A tryptophan on one of the target's helices offers a binder a broad aromatic face, near a histidine, a valine and several acidic side chains. The target is a DUF7674 domain-containing protein from Actinomycetes, and the binder is a helical minibinder of 67 residues. All structures and binding effects here are computed, and none has been tested by experiment.

Target sequence: MQLVSDLVTRIPEFRRTYETHVFHQGGVLPHVFFWDVVQDTVRSFLGEAPDAADWRRTLDFLEEQSARGVLGIDEVIVTSFLGDLPSPQEPGHAIVEQLGPVMAAKFVRIRPLG

Starting binder: SLEVLERLIAELDLTPEQRREIMAFLEKGRAHLQERLEAEPSDEAKRERFAEWVVRQRERIEAMAAR

Predicted complex (target, then binder):
């Protein structure tokens, strides 16, 4: 899956997360890996993970990838990044307001109540 | 409960690879859901959080099966 390798290449702070994932799963499972991406991104947004990838860089990368309209890439971003963002009752929900226009439109379609 | 997702998985013609990935992310998501449910003050709120989680898992599973 090029989405995952491209993320780690662009944002090296994800390398340890990637290596741990491959060790535990025996390969790359994109929908599972992106759970960790969400958690690291939200922790960075909340200022709780100084070693994690900067959330702004992650959102910029995913906005670029989402804008490409490639079905397999977009499926992972929509269901396993956008879909797993914090709910209104959870810490870090405010990150939803920082989504770029492409991802924001897709987020509203899959989670119209926030 | 989780029976809705189990029935969906059984009804879809999933590859072994798809099944493995689905089971893996459900396990991770369930652990997170348990933490959220423990923080909810009422049984009604717990049911709402669980229902929301189930809908999102169903959507993800259906998207995976369609490709």
């Amino acid at each position: 899956m090029q989405l995952v390798s491209d993320l780690v290449t662009r944002i090296p702070e994800f390398r340890r997360t990637y290596e741990t994932h491959v060790f535990h799963q025996g390969g790359v499972l994109p929908h599972v890996f992106f759970w960790d991406v969400v958690q690291d991104t939200v922790r960075s947004f909340l200022g709780e993970a100084p070693d994690a990838a900067d959330w702004r860089r992650t959102l910029d990368f995913l906005e670029e990838q989402s804008a490409r309209g490639v079905l397999g890439i977009d499926e992972v971003i929509v269901t396993s990044f956008l879909g797993d963002l914090p709910s209104p009752q959870e810490p870090g929900h405010a990150i939803v307001e920082q989504l770029g226009p492409v991802m924001a439109a897709k987020f509203v379609r899959i989670r119209p109540l926030g | 409960s989780l029976e809705v997702l189990e029935r969906l998985i059984a009804e879809l013609d999933l590859t072994p690879e798809q099944r493995r990935e689905i089971m893996a992310f459900l396990e991770k998501g369930r652990a997170h859901l348990q933490e959220r449910l423990e923080a909810e003050p009422s049984d009604e709120a717990k049911r709402e959080r669980f229902a929301e989680w189930v809908v999102r898992q169903r959507e993800r599973i259906e998207a995976m099966a369609a490709r």

The binder's second helix lies against the target's H31, V32 and that tryptophan, W35, and reaches S87 and E90. Its third helix and tail meet the target's E75, T79, S80, G83 and D84. Each round mutates the running best, initially the starting binder, and is judged against it. Mutated positions always belong to the binder.

## Round 1: positions 28 and 56

The expectation is that K to I at position 28, with R to E at position 56, greatly weakens binding. No reliable pose emerges. The lysine lay against the target's V32 and W35 and paired with D36, while the arginine hydrogen-bonded to the target's G83 backbone. Neither replacement can reproduce those polar bonds, though their effects cannot be separated.

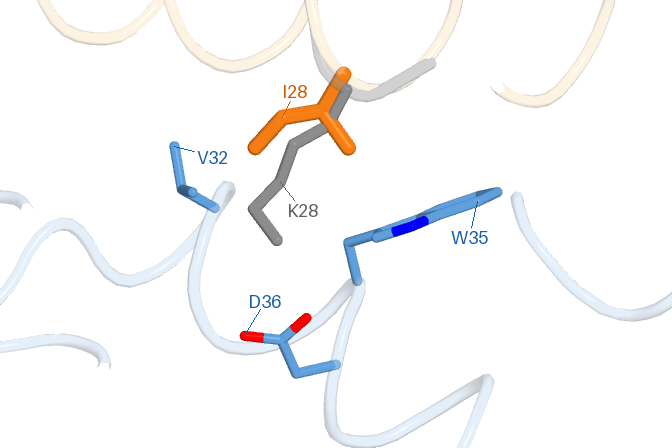
K to I at position 28 is overlaid on the earlier pose near target V32, W35 and D36, with the old side chain gray, the new orange and target residues blue. Throughout, dashed lines are the polar contacts of just the one model drawn; the discussion ignores those that don't recur across predictions.

## Round 2: positions 21 and 25

The takeaway for E to R at position 21 and F to S at position 25 is that predicted binding deteriorates sharply. Both original residues rested on the target's H31, the glutamate also bonding to its backbone. The binder now docks differently, with arginine against target W35 and serine bonded to D84. Losing the hold around H31 plausibly explains the move.

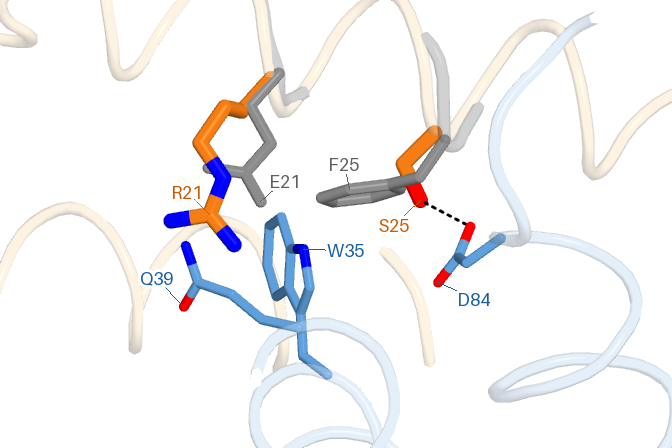
E to R at position 21 and F to S at position 25 appear in the new pose with target W35, Q39 and D84.

## Round 3: position 52

The binder is altered by E to R at position 52, and its predicted grip loosens. Neither side chain, on the third helix, keeps steady contact with the target. The binder's R49 gains a salt bridge to target E90, so the contacts leave the decline unexplained.

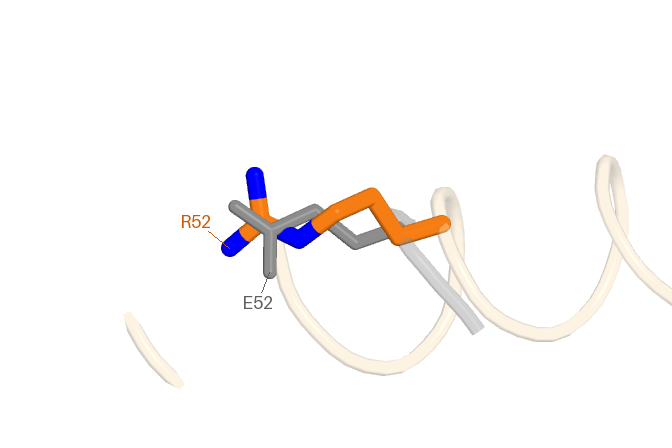
E to R at position 52 is shown, with no target residue near enough to draw.

## Round 4: position 29

G to K at position 29 is expected to weaken binding greatly. The glycine, on the second helix, had no stable target contact, and the lysine variant cannot be placed with confidence. There are no contacts from which to infer a cause.

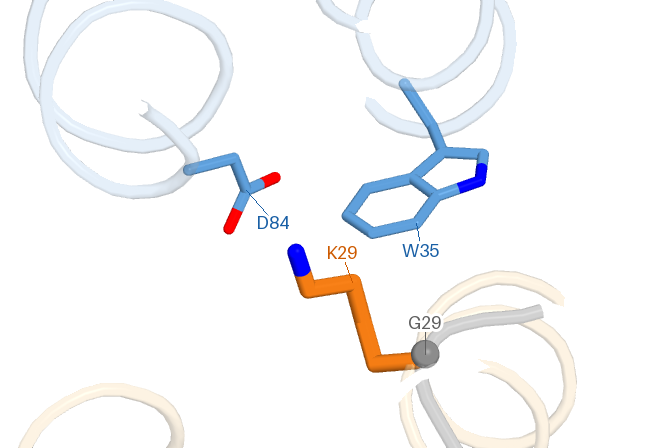
G to K at position 29 is overlaid on the earlier pose near target W35 and D84.

## Round 5: positions 32 and 49

For H to F at position 32 with R to Q at position 49, the prediction is much poorer binding. The pose becomes uncertain. The histidine lay on target W35 and hydrogen-bonded to E90, whereas the arginine only grazed Q89. Phenylalanine cannot make that bond, a possible cause that this pair does not isolate.

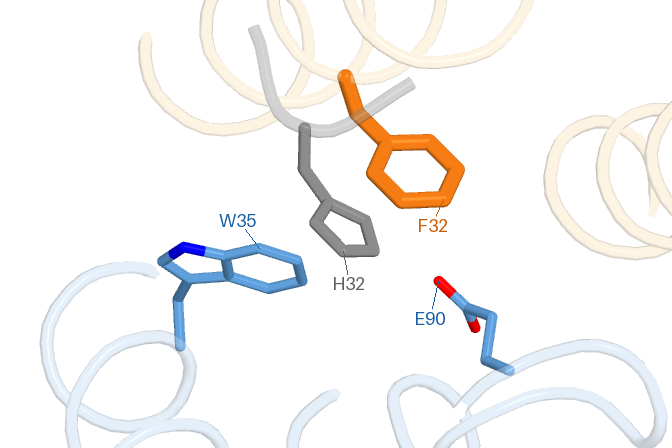
H to F at position 32 is overlaid on the earlier pose beside target W35 and E90.

## Round 6: positions 49 and 59

The binder takes R to I at position 49 and E to A at position 59, and its modeled grip tightens. Both mutations are carried forward in a new running best. The arginine merely brushed target Q89, and neither the glutamate nor either replacement contacts the target steadily. The benefit may arise within the third helix, since alanine favors helical structure, but the contacts do not explain it and neither mutation can take sole credit.

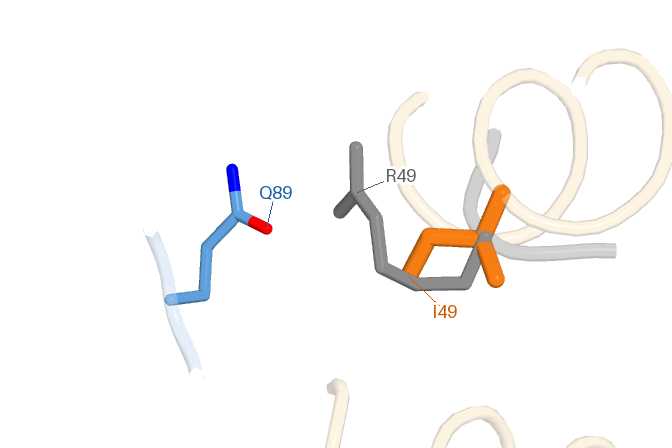
R to I at position 49 is shown near target Q89.

## Round 7: position 25

The forecast is that F to L at position 25 weakens binding markedly. Phenylalanine rests on target H31 in the running best, and leucine touches both H31 and V32. However, the binder's R60 loses its contact with H31 and its hydrogen bond to S80. A flat ring may support the surrounding interface better than a branched chain.

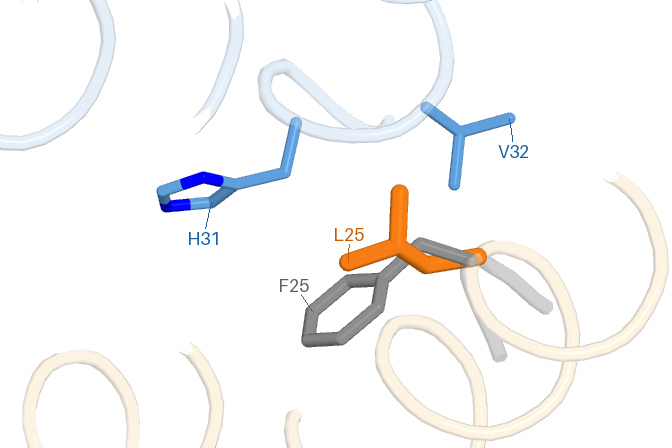
F to L at position 25 is shown against target H31 and V32.

## Round 8: position 60

With R to F at position 60, the computed result is a steep decline in binding. This third-helix arginine bonds to the target's T79 backbone and S80 and forms a salt bridge with D84. Phenylalanine keeps only the packing against H31 and T79. The pose shifts, and the binder's E21 and H32 lose their hydrogen bonds, suggesting that the arginine helps align the whole interface.

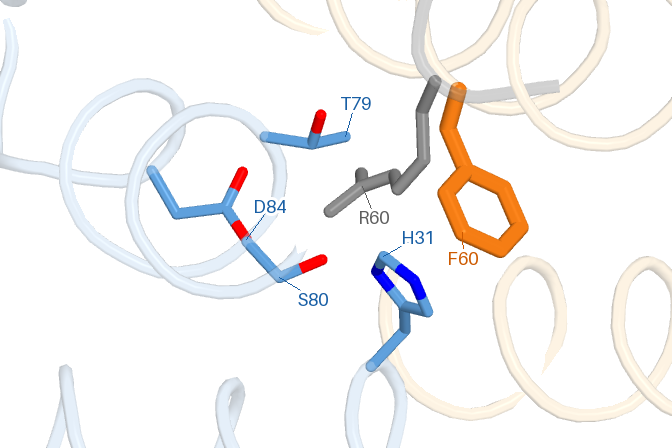
R to F at position 60 is shown among target H31, T79, S80 and D84.

## Round 9: position 32

The binder receives H to F at position 32 alone, and its predicted hold slackens greatly. The new ring still lies on target W35, but the hydrogen bond to E90 disappears, as does the one from binder R36 to target S87. The position seems to need a ring that can also donate a hydrogen bond.

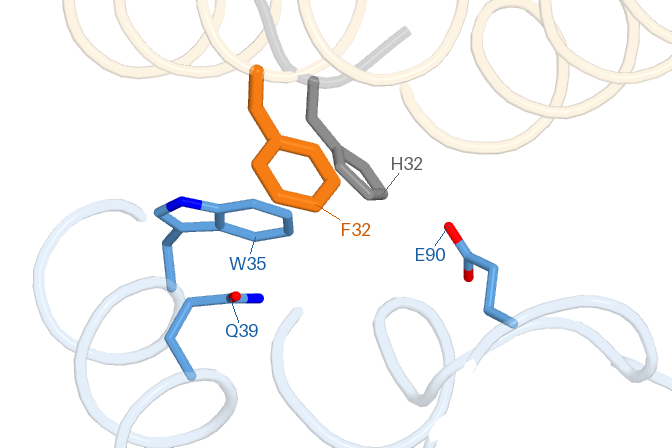
H to F at position 32 is shown with target W35, Q39 and E90.

## Round 10: position 60

R to L at position 60 is predicted to weaken binding severely. No dependable pose is found. Leucine, like phenylalanine, offers only hydrocarbon where arginine bonded to target T79, S80 and D84, and probably leaves that polar patch unsatisfied.

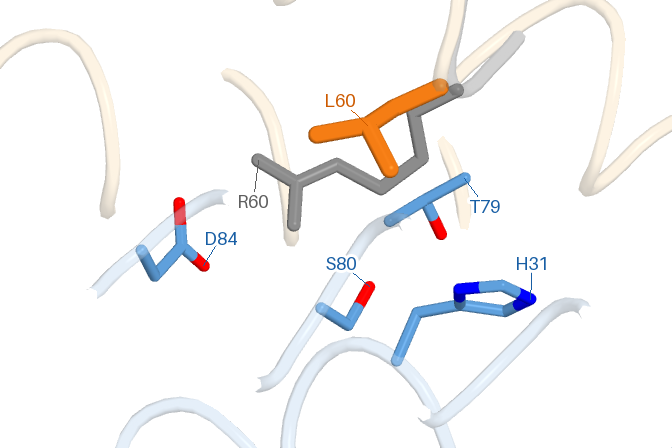
R to L at position 60 is overlaid on the earlier pose near target H31, T79, S80 and D84.

## Round 11: positions 56 and 67

The lesson of R to M at position 56 with R to K at position 67 is that modeled binding falls steeply. The complex has no well-defined pose. Methionine removes a like charge near target R111, but also the group that bonded to the G83 backbone. Lysine retains the charge that paired with target E75, in a different shape. Either mutation could be responsible.

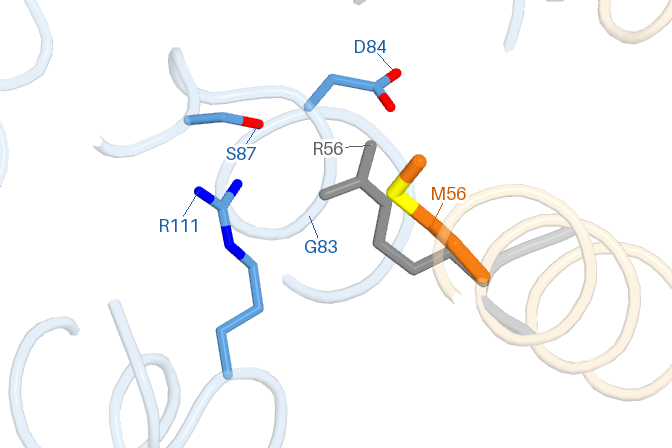
R to M at position 56 is overlaid on the earlier pose near target G83, D84, S87 and R111.

## Round 12: positions 21 and 64

The binder is changed by E to G at position 21 and M to K at position 64, and its expected grip becomes far looser. Again the docking is unresolved. Both original side chains lay against target H31. Glycine removes the glutamate's packing and hydrogen bond, while lysine brings charge to a nonpolar contact, so the pair may undermine the hold on H31 from both helices.

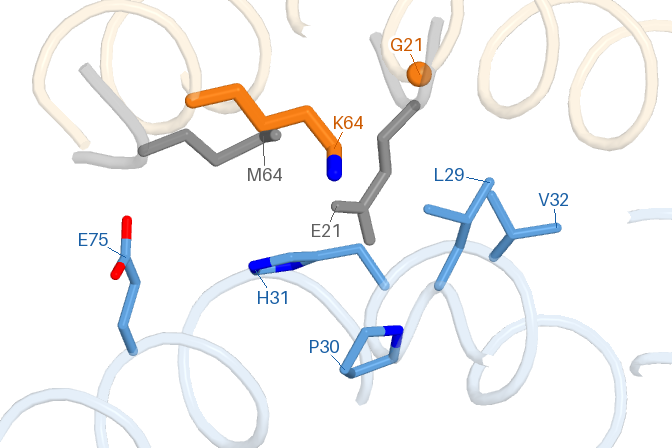
E to G at position 21 and M to K at position 64 are shown with target L29, P30, H31, V32 and E75.

## Round 13: position 29

The prediction is that G to K at position 29, now on the current running best, strengthens binding, and the mutation is carried forward. Where glycine made no steady contact, lysine lays its chain along target W35 and forms a salt bridge with D84. Binder F25 gains contact with target V32, although binder K28 loses its bridge to D36 and binder R60 leaves H31.

A long chain with a positive tip suits an aromatic face beside an acid. Yet the same mutation fared badly in round 4, before positions 49 and 59 changed, so its predicted value appears to depend on the background.

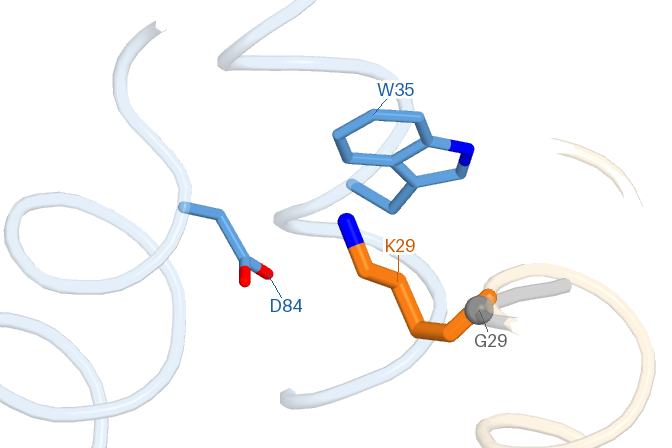
G to K at position 29 is shown beside target W35 and D84.

## Round 14: position 60

The takeaway for R to I at position 60 is much worse predicted binding. The short, branched side chain only skims target T79, S80 and D84, to which arginine bonded. Binder R36 and R56 also lose their hydrogen bonds. Evidently the lysine at position 29 cannot stand in for this arginine, although both pair with D84.

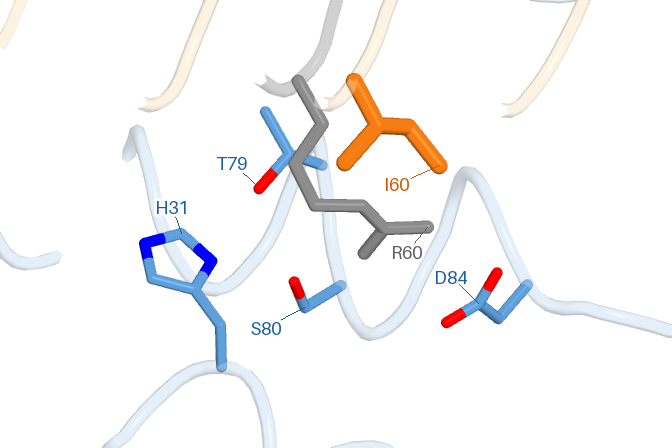
R to I at position 60 is shown near target H31, T79, S80 and D84.

## Round 15: positions 60 and 67

The binder carries R to I at position 60 with R to Q at position 67, and its computed grip loosens drastically. Isoleucine rests on target T79 and glutamine on E75, but the salt bridges to D84 and E75 from these positions are gone and the pose slips. Packing seems a poor substitute for charge pairing here.

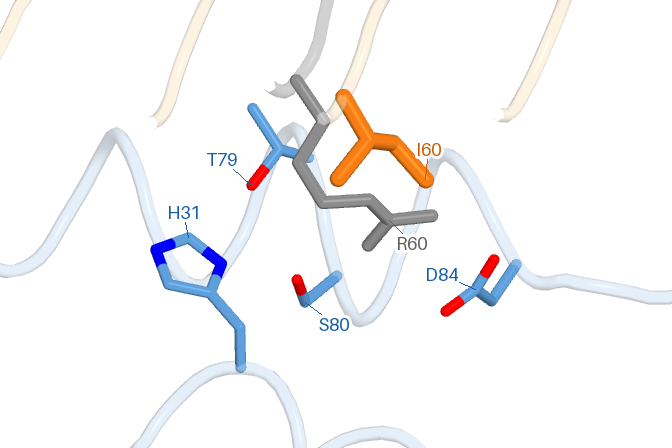
R to I at position 60 is shown with target H31, T79, S80 and D84.

## Round 16: positions 25 and 67

F to L at position 25 with R to Q at position 67 is expected to weaken binding. Leucine preserves the contacts with target H31 and V32, while glutamine touches E75 without a salt bridge. Binder R56 replaces R36 as the partner of target S87. The lost charge pair and the lost ring may both contribute.

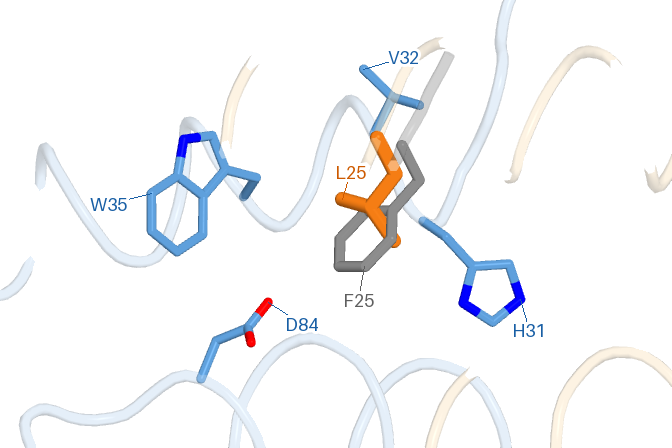
F to L at position 25 is shown with target H31, V32, W35 and D84.

## Round 17: position 67

For R to Q at position 67 alone, the modeled outcome is a large loss of binding. This terminal residue trades its salt bridge with target E75 for hydrogen bonds to H31 and T79, and binder F25 comes away from target H31 and V32. The new bonds apparently fail to compensate. The contacts do not clearly explain why the drop exceeds that of round 16.

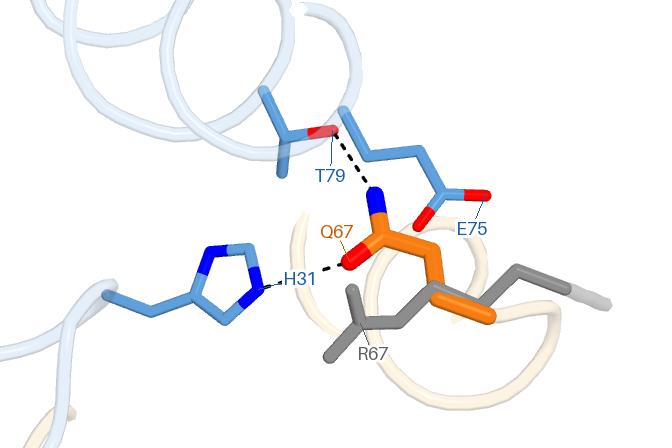
R to Q at position 67 appears in the new pose with target H31, E75 and T79.

## Round 18: positions 21 and 25

The binder is altered by E to H at position 21 and F to H at position 25, and its predicted grip loosens. Both positions leave target H31 as the pose shifts. The first histidine grazes target Q25 and V32, and the second lies on W35 and bonds to D84, while binder K28 and K29 lose W35. As in round 2, a polar residue at position 25 finds D84, perhaps drawing the helix out of register.

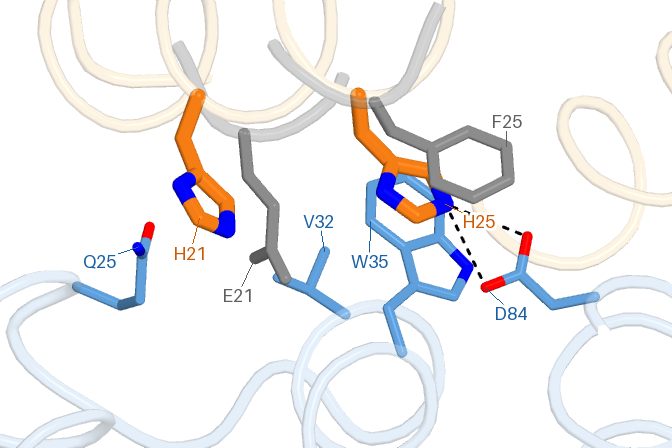
E to H at position 21 and F to H at position 25 appear in the new pose with target Q25, V32, W35 and D84.

## What the target asks of a binder

The best design overall comes from round 13, with lysine at position 29, isoleucine at 49 and alanine at 59. Its interface is modeled with confidence, and it is predicted to bind far better than the starting binder.

Final binder: SLEVLERLIAELDLTPEQRREIMAFLEKKRAHLQERLEAEPSDEAKREIFAEWVVRQRARIEAMAAR

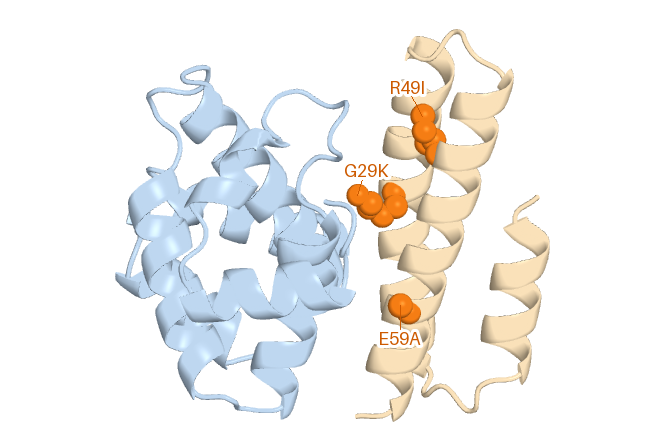
The final complex shows the target in pale blue and the binder in pale orange, with side chains that differ from the start as orange spheres.

The predictions favor positive side chains facing the target's acids. Arginine at binder position 60 serves target T79, S80 and D84, and arginine at 67 pairs with E75. Lysine at 29 spans W35 and D84, though it helps only in the design that has isoleucine at 49 and alanine at 59.

They also favor phenylalanine at position 25 against target H31 and V32, and histidine at 32 between W35 and E90. Binder E21, K28, R56 and M64 are worth keeping, although they were changed only in paired mutations. Binder R36, which holds target S87 and E90, was never varied.

The modeled results argue against hydrophobic residues at position 60, glutamine at 67, phenylalanine at 32, leucine at 25, arginine at 52, and paired changes at 21 and 25 that give up target H31. In these models, the target prefers side chains that pack against it while also satisfying its nearby polar groups.